The target is a tail terminator protein from Paenibacillaceae, possibly just one domain of it. The site lies near the start of its chain, taking in the end of a helix, a short strand and the loops on either side of that strand.

Target sequence: MDMTAAVAALLREEYPECVVLTGEPGAGGSTPKPFIELRELSGSRQSMLGRRYRRQALLVLRYVPAEAPSPTPENAVSGMTDRLYSLMVSVALPGGGLLKGSGMSHERVDGTLLFKWGAAYDGIEVGQEPPLMRSLQEEVVTNG

The binder is a nanobody (VHH) of 112 residues, numbered sequentially along the chain rather than by an antibody scheme.

Starting design: EVQLVESGGGLVQAGGSLRLSCVASGIISSDSRMAWYRQPPGNERDWVATISGGTTAYADSVKGRFTVSRDNAKNTLYLQMNSLEPEDTATYYCWDQEHRIWGQGTLVTVSS

Structure prediction before any mutation:
Amino acid sequence: MDMTAAVAALLREEYPECVVLTGEPGAGGSTPKPFIELRELSGSRQSMLGRRYRRQALLVLRYVPAEAPSPTPENAVSGMTDRLYSLMVSVALPGGGLLKGSGMSHERVDGTLLFKWGAAYDGIEVGQEPPLMRSLQEEVVTNG
Amino acid sequence: EVQLVESGGGLVQAGGSLRLSCVASGIISSDSRMAWYRQPPGNERDWVATISGGTTAYADSVKGRFTVSRDNAKNTLYLQMNSLEPEDTATYYCWDQEHRIWGQGTLVTVSS
């Protein structure tokens, strides 16, 4: 399950004028505007009972607007900000299911937009059958 | 190394039509994003149209007048431009996102 890929696919569908970059260090000077740089700023995975795990990620979207008179770069950033807060409430996963967005915030830096988006999902490690109820009883500490 | 070469530009009267071609020298995935941009004199490059996996999209200024298409067997991206206006005057560039490359451009001049 790749949250960055799911978000990138959504952005490409919704903003066909934007090049959406993933996993690349800063955009080069040749990348056409407007563009979005999308990367995972941080992430974690925590093991849970029964081969379950929780995957968490914080993504950063950097939007660089077109250099156009209508809308102006400032207005393009404002419009994109509003749209991202609405769009990123939930994101469909390729295998089915939804990621609910959390912790959304934004900053405007030098005419660009930085938009932070967090999400978490629970998964199951690839394996056979989950342990039966007996595993709960075996977790009782016995002083050896 | 993949290279893009645009052609089909020229001088045309307002209301006329032109068809631009962008030929790739190597294989480009059929579902990858390719796009047309244009650079009016003295301005930055502006997005015109995108094709990705058969889905197309257009800038508002060209909707209904321009059509983007691709022929994967010929490694060629097309832009059919109808009802041309003087404000369509620009150098038109092909962009291939898979390889992150530009073509050299083809000039379109629309006279009033």

All structures and binding effects here are computed by a model, and none is measured.

At the start, the binder's R33 (CDR1) and T50 (CDR2) hydrogen-bond to the backbone of target P16, while its W47 (framework) and A57 (CDR2) rest against that proline. Binder Y37 and W102 (framework) join W95 (CDR3) around target P32. Each step is made on the best design so far and compared with it.

Under R100->Y, in CDR3, the predicted affinity of this binder moves downward. The arginine lies against target L21, and the tyrosine keeps that contact and also reaches target A27. The added contact does not explain the decline, though a rigid ring may suit this spot less than a flexible chain. R100 stays.

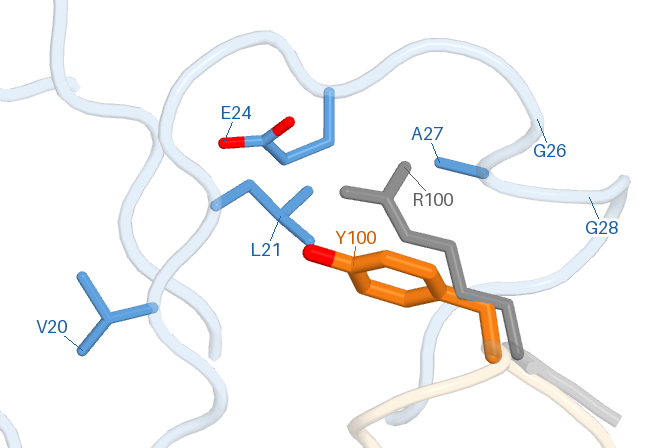
Binder R100->Y near target L21, E24 and A27, with the old side chain in gray, the new one in orange and target residues in blue. Only one of the repeated predictions is pictured each time, with dashes for its possible hydrogen bonds; the text goes by what most predictions agree on, which may be fewer bonds.

With R33->K in CDR1 and R100->L in CDR3, predicted binding falls sharply. The model no longer places the binder reliably, so there are no new contacts to read. Lysine keeps the charge of R33 but lacks the broad guanidinium group that can donate several hydrogen bonds to a backbone. This step alone cannot separate the two changes, and both are dropped.

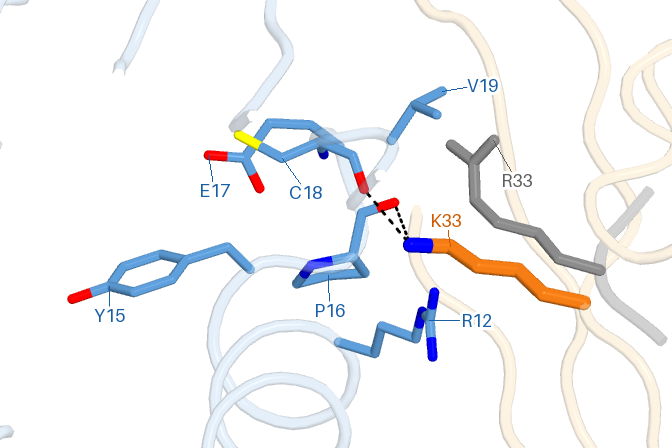
Binder R33->K beside target R12 and the stretch from Y15 to V19.

For E98->L, in CDR3, the model expects binding to hold roughly steady. Neither side chain makes lasting contact with the target, so trading a charge for a hydrophobic group apparently has little to act on. E98 is retained.

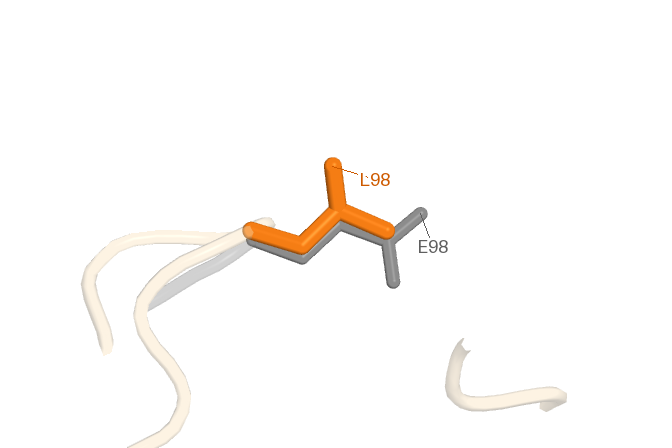
Binder E98->L, with no target residue close enough to be drawn.

Under R33->E, predicted affinity moves far downward, and the model finds no dependable pose. Arginine can donate a hydrogen bond to the backbone carbonyl of target P16, whereas a charged glutamate cannot and would sit near the acidic target E17. Either could account for the loss. R33 stays.

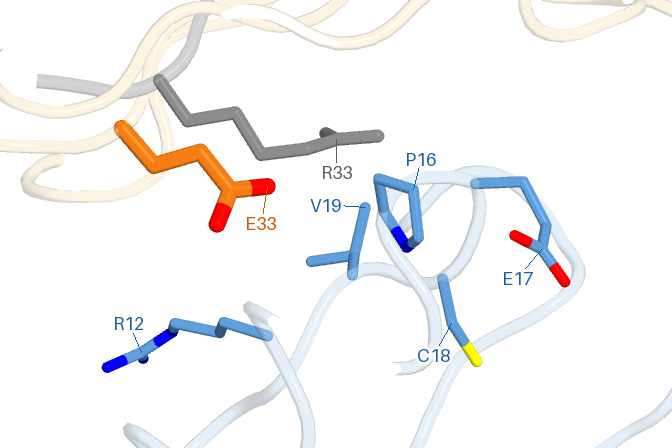
Binder R33->E near target R12, P16, E17 and C18.

With A57->L in place, predicted binding falls steeply. The alanine's methyl group sits against target P16, and with leucine the binder's placement becomes uncertain. The likely reading is that there is too little room for the larger side chain. Alanine remains.

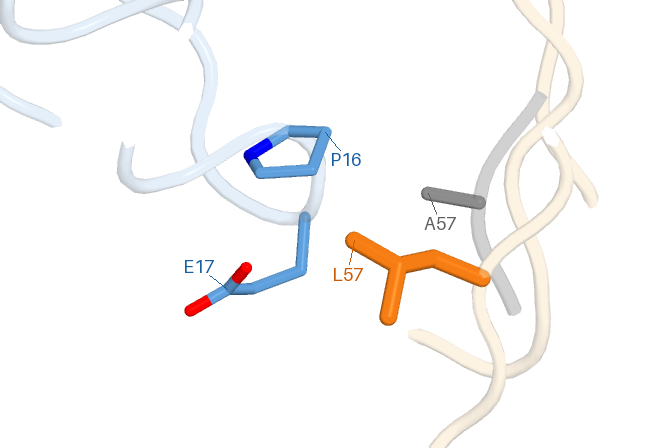
Binder A57->L next to target P16 and E17.

For R100->L alone, the model expects binding to stay about where it is. Leucine only grazes target L21, where arginine packs against it, and the change is not adopted. Its harmlessness here points to R33->K as the probable cause of the earlier paired loss, suggesting that positive charge alone is insufficient at binder position 33.

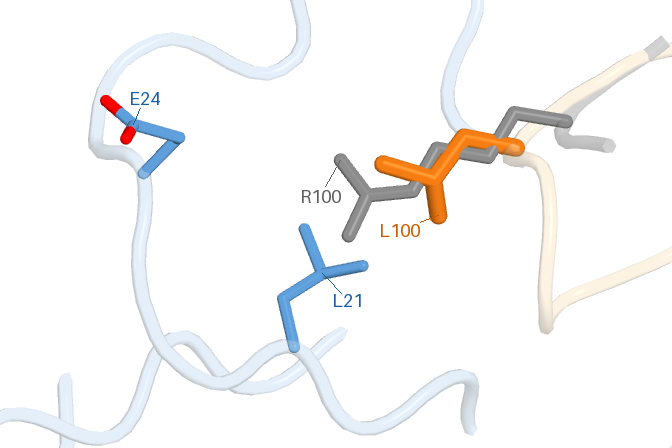
Binder R100->L beside target L21 and E24.

Under Q97->E, in CDR3, predicted affinity moves upward. Glutamine only brushes target R12, V19 and V20. Glutamate, nearly the same shape but charged, forms a salt bridge with R12, packs against V19 and hydrogen-bonds to the backbone of V20. Binder R33 now also meets target R12 and bonds to its backbone, so the acid plausibly helps two arginines tolerate being close. This becomes the best design so far.

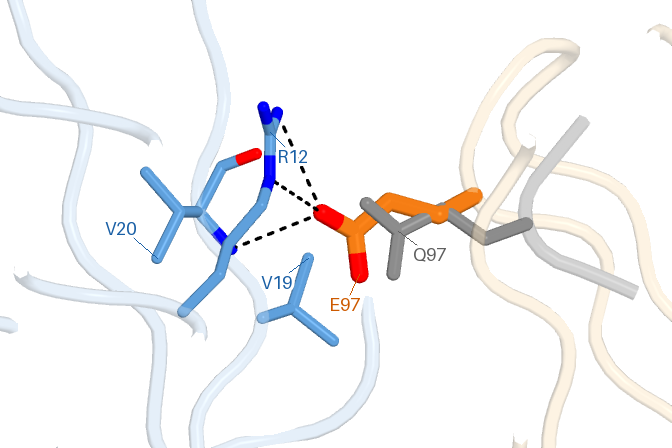
Binder Q97->E with target R12, V19 and V20.

With S52->N in CDR2, predicted binding rises. Serine has no persistent contact, and the longer asparagine just reaches target R12 and E13. Elsewhere, binder R33 gains a backbone hydrogen bond to target Y15, binder T50 settles against target P16, and binder E97 against target V20. Packing is lost between binder R33 and target P16, and between binder W95 and target T31. The benefit may come from this reseating more than from the asparagine's own contacts. N52 is carried forward.

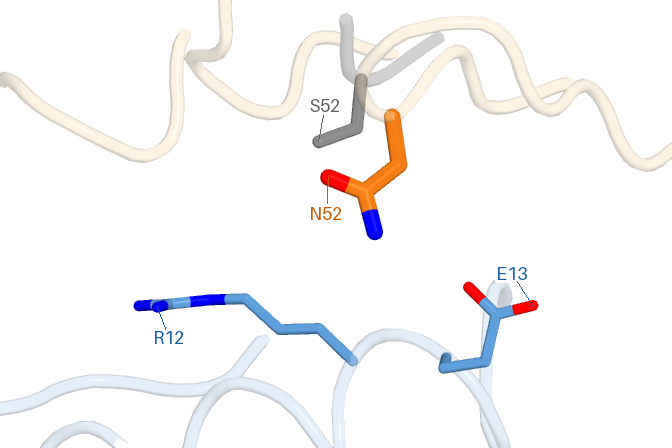
Binder S52->N near target R12 and E13.

For R100->L on this updated design, the model again expects binding to hold about level. R100 by now lies along target L21, P25 and G26 and hydrogen-bonds to the backbone of T22 and E24. Leucine keeps only the packing with L21 and P25. Those hydrogen bonds seem to bring little net benefit, perhaps because water can satisfy the same groups. The arginine stays.

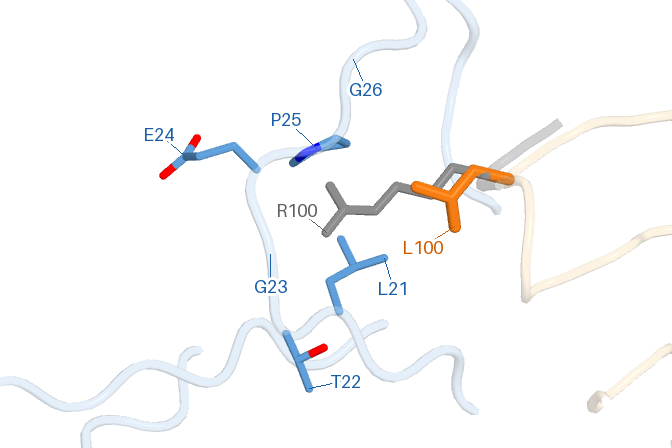
Binder R100->L along the target stretch from L21 to G26.

Under T55->V in CDR2 and E97->R in CDR3, predicted affinity moves far downward, leaving no trustworthy pose. T55 has only a glancing contact with target E13, while E97 holds the salt bridge to target R12 and the contacts with V19 and V20. The charge reversal is the stronger suspect, but the pair cannot settle that. Neither change is kept.

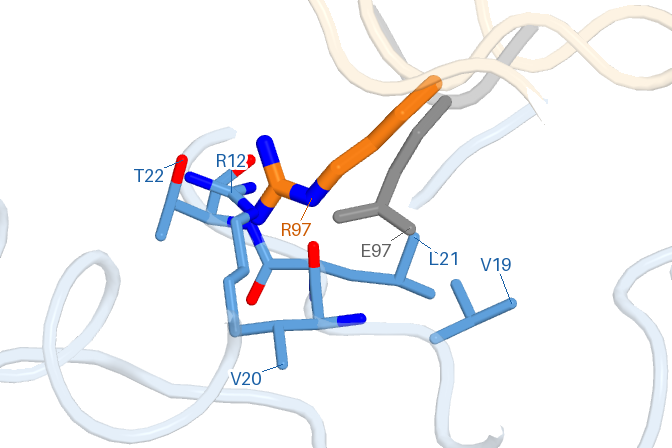
Binder E97->R, overlaid on the earlier design's pose, near target R12, V19 and V20.

With E97->R alone, predicted binding falls heavily, and again the model cannot settle on a placement. This change is therefore enough for a large loss without T55->V. It removes the salt bridge and would put another positive charge near target R12 and binder R33, where repulsion is likely. E97 stays.

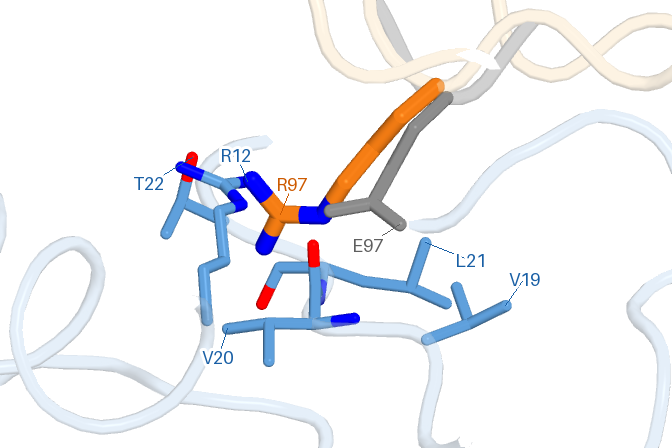
Binder E97->R, laid onto the earlier design's pose, beside target R12 and V19 to T22.

For E97->Q, which restores the starting residue, the model expects binding to fall a long way. Glutamine still packs against target V19 and bonds to the backbone of V20, but the salt bridge disappears, as do binder R33's contacts with target R12. New packing between binder E44 and target E67 does not compensate. Since the shapes are so similar, the negative charge appears to be what matters, and E97 is retained.

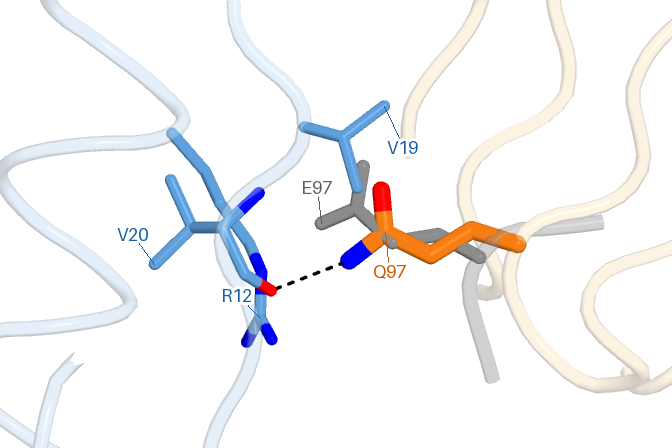
Binder E97->Q with target R12, V19 and V20.

Under T55->D in CDR2 and H99->N in CDR3, predicted affinity moves upward. Position 55 gives up its light touch on target E13, and position 99 has no stable contact before or after. The only contact gained is indirect, as binder R33 packs against target P16 again. The contacts do not really explain the improvement, and neither change can be credited alone. Both enter the best design so far.

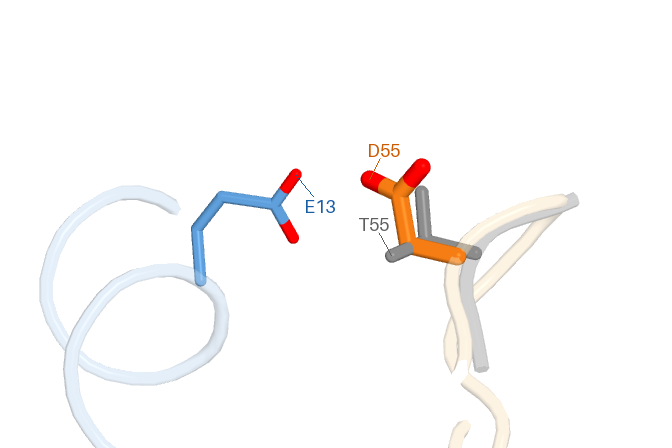
Binder T55->D near target E13.

With R33->T in CDR1 and D55->E in CDR2, predicted binding falls sharply, and the pose becomes unreliable. R33 at this point hydrogen-bonds to the backbone of target R12, Y15, P16 and C18, a span threonine is too short to cover. D55 has no lasting contact, so R33->T is the likelier cause, although it is not tested alone. Both changes are discarded.

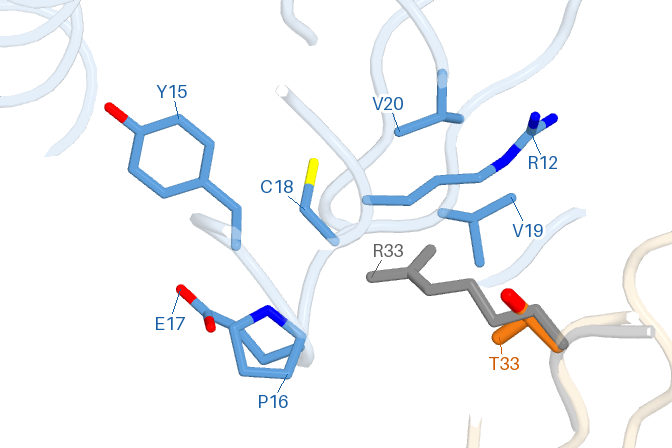
Binder R33->T, overlaid on the earlier design's pose, beside target R12 and Y15 to V20.

For A57->V, the model expects binding to fall. Valine still touches target P16, but binder R33 loses its packing against that proline. Together with the leucine result, this suggests a tight space where even modest extra bulk disturbs neighboring contacts. A57 stays.

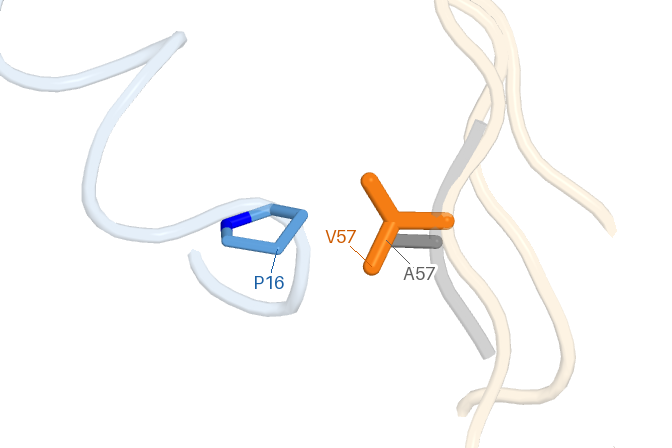
Binder A57->V against target P16.

Under W95->V, in CDR3, predicted affinity moves far downward, with no convincing pose left. The tryptophan ring contacts both target V19 and P32. Valine is also hydrophobic but is probably too small to bridge them, and the ring may support the binder's own structure too. W95 is kept.

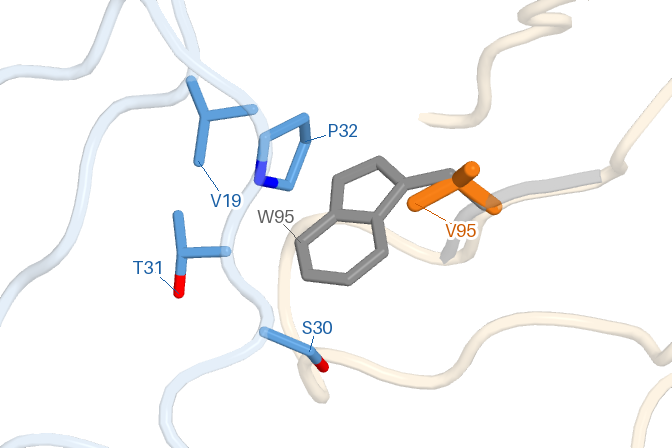
Binder W95->V, laid onto the earlier design's pose, near target V19, S30, T31 and P32.

The best design overall carries S52->N, T55->D, Q97->E and H99->N. It is predicted to bind far better than the starting design, and the model is confident in its interface.

Final design: EVQLVESGGGLVQAGGSLRLSCVASGIISSDSRMAWYRQPPGNERDWVATINGGDTAYADSVKGRFTVSRDNAKNTLYLQMNSLEPEDTATYYCWDEENRIWGQGTLVTVSS

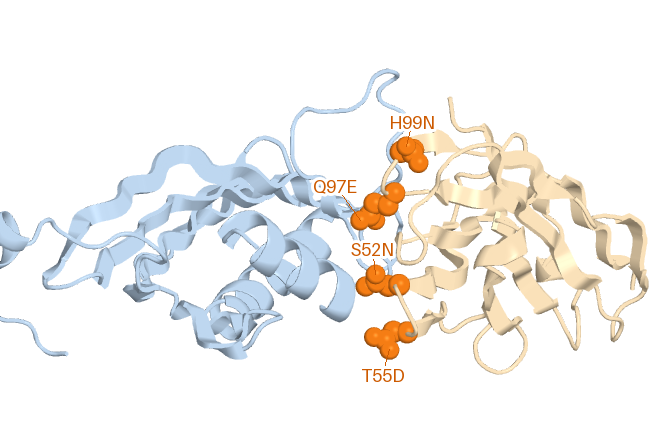
The whole final complex, with the target in pale blue, the binder in pale orange and the side chains that differ from the start as orange spheres.

Against this target, the predictions favor a binder built around target R12 and the prolines P16 and P32. They favor arginine at binder position 33, to hydrogen-bond with the backbone of target R12, Y15, P16 and C18, and glutamate at 97, to pair with R12 and lie against V19 and V20. Binder position 57 does best with a small alanine against target P16, and position 95 with a large tryptophan spanning target V19 and P32. Binder W47 and T50 at the first proline, and Y37 and W102 at the second, keep their contacts in the final design but are untested.

At the margins of the binder, the predictions favor N52 and, as a pair, D55 and N99. Leucine is tolerated at 98 and 100 without predicted gain. The changes to avoid are replacing R33, neutralizing or reversing the charge at 97, enlarging 57, shrinking 95 and placing tyrosine at 100.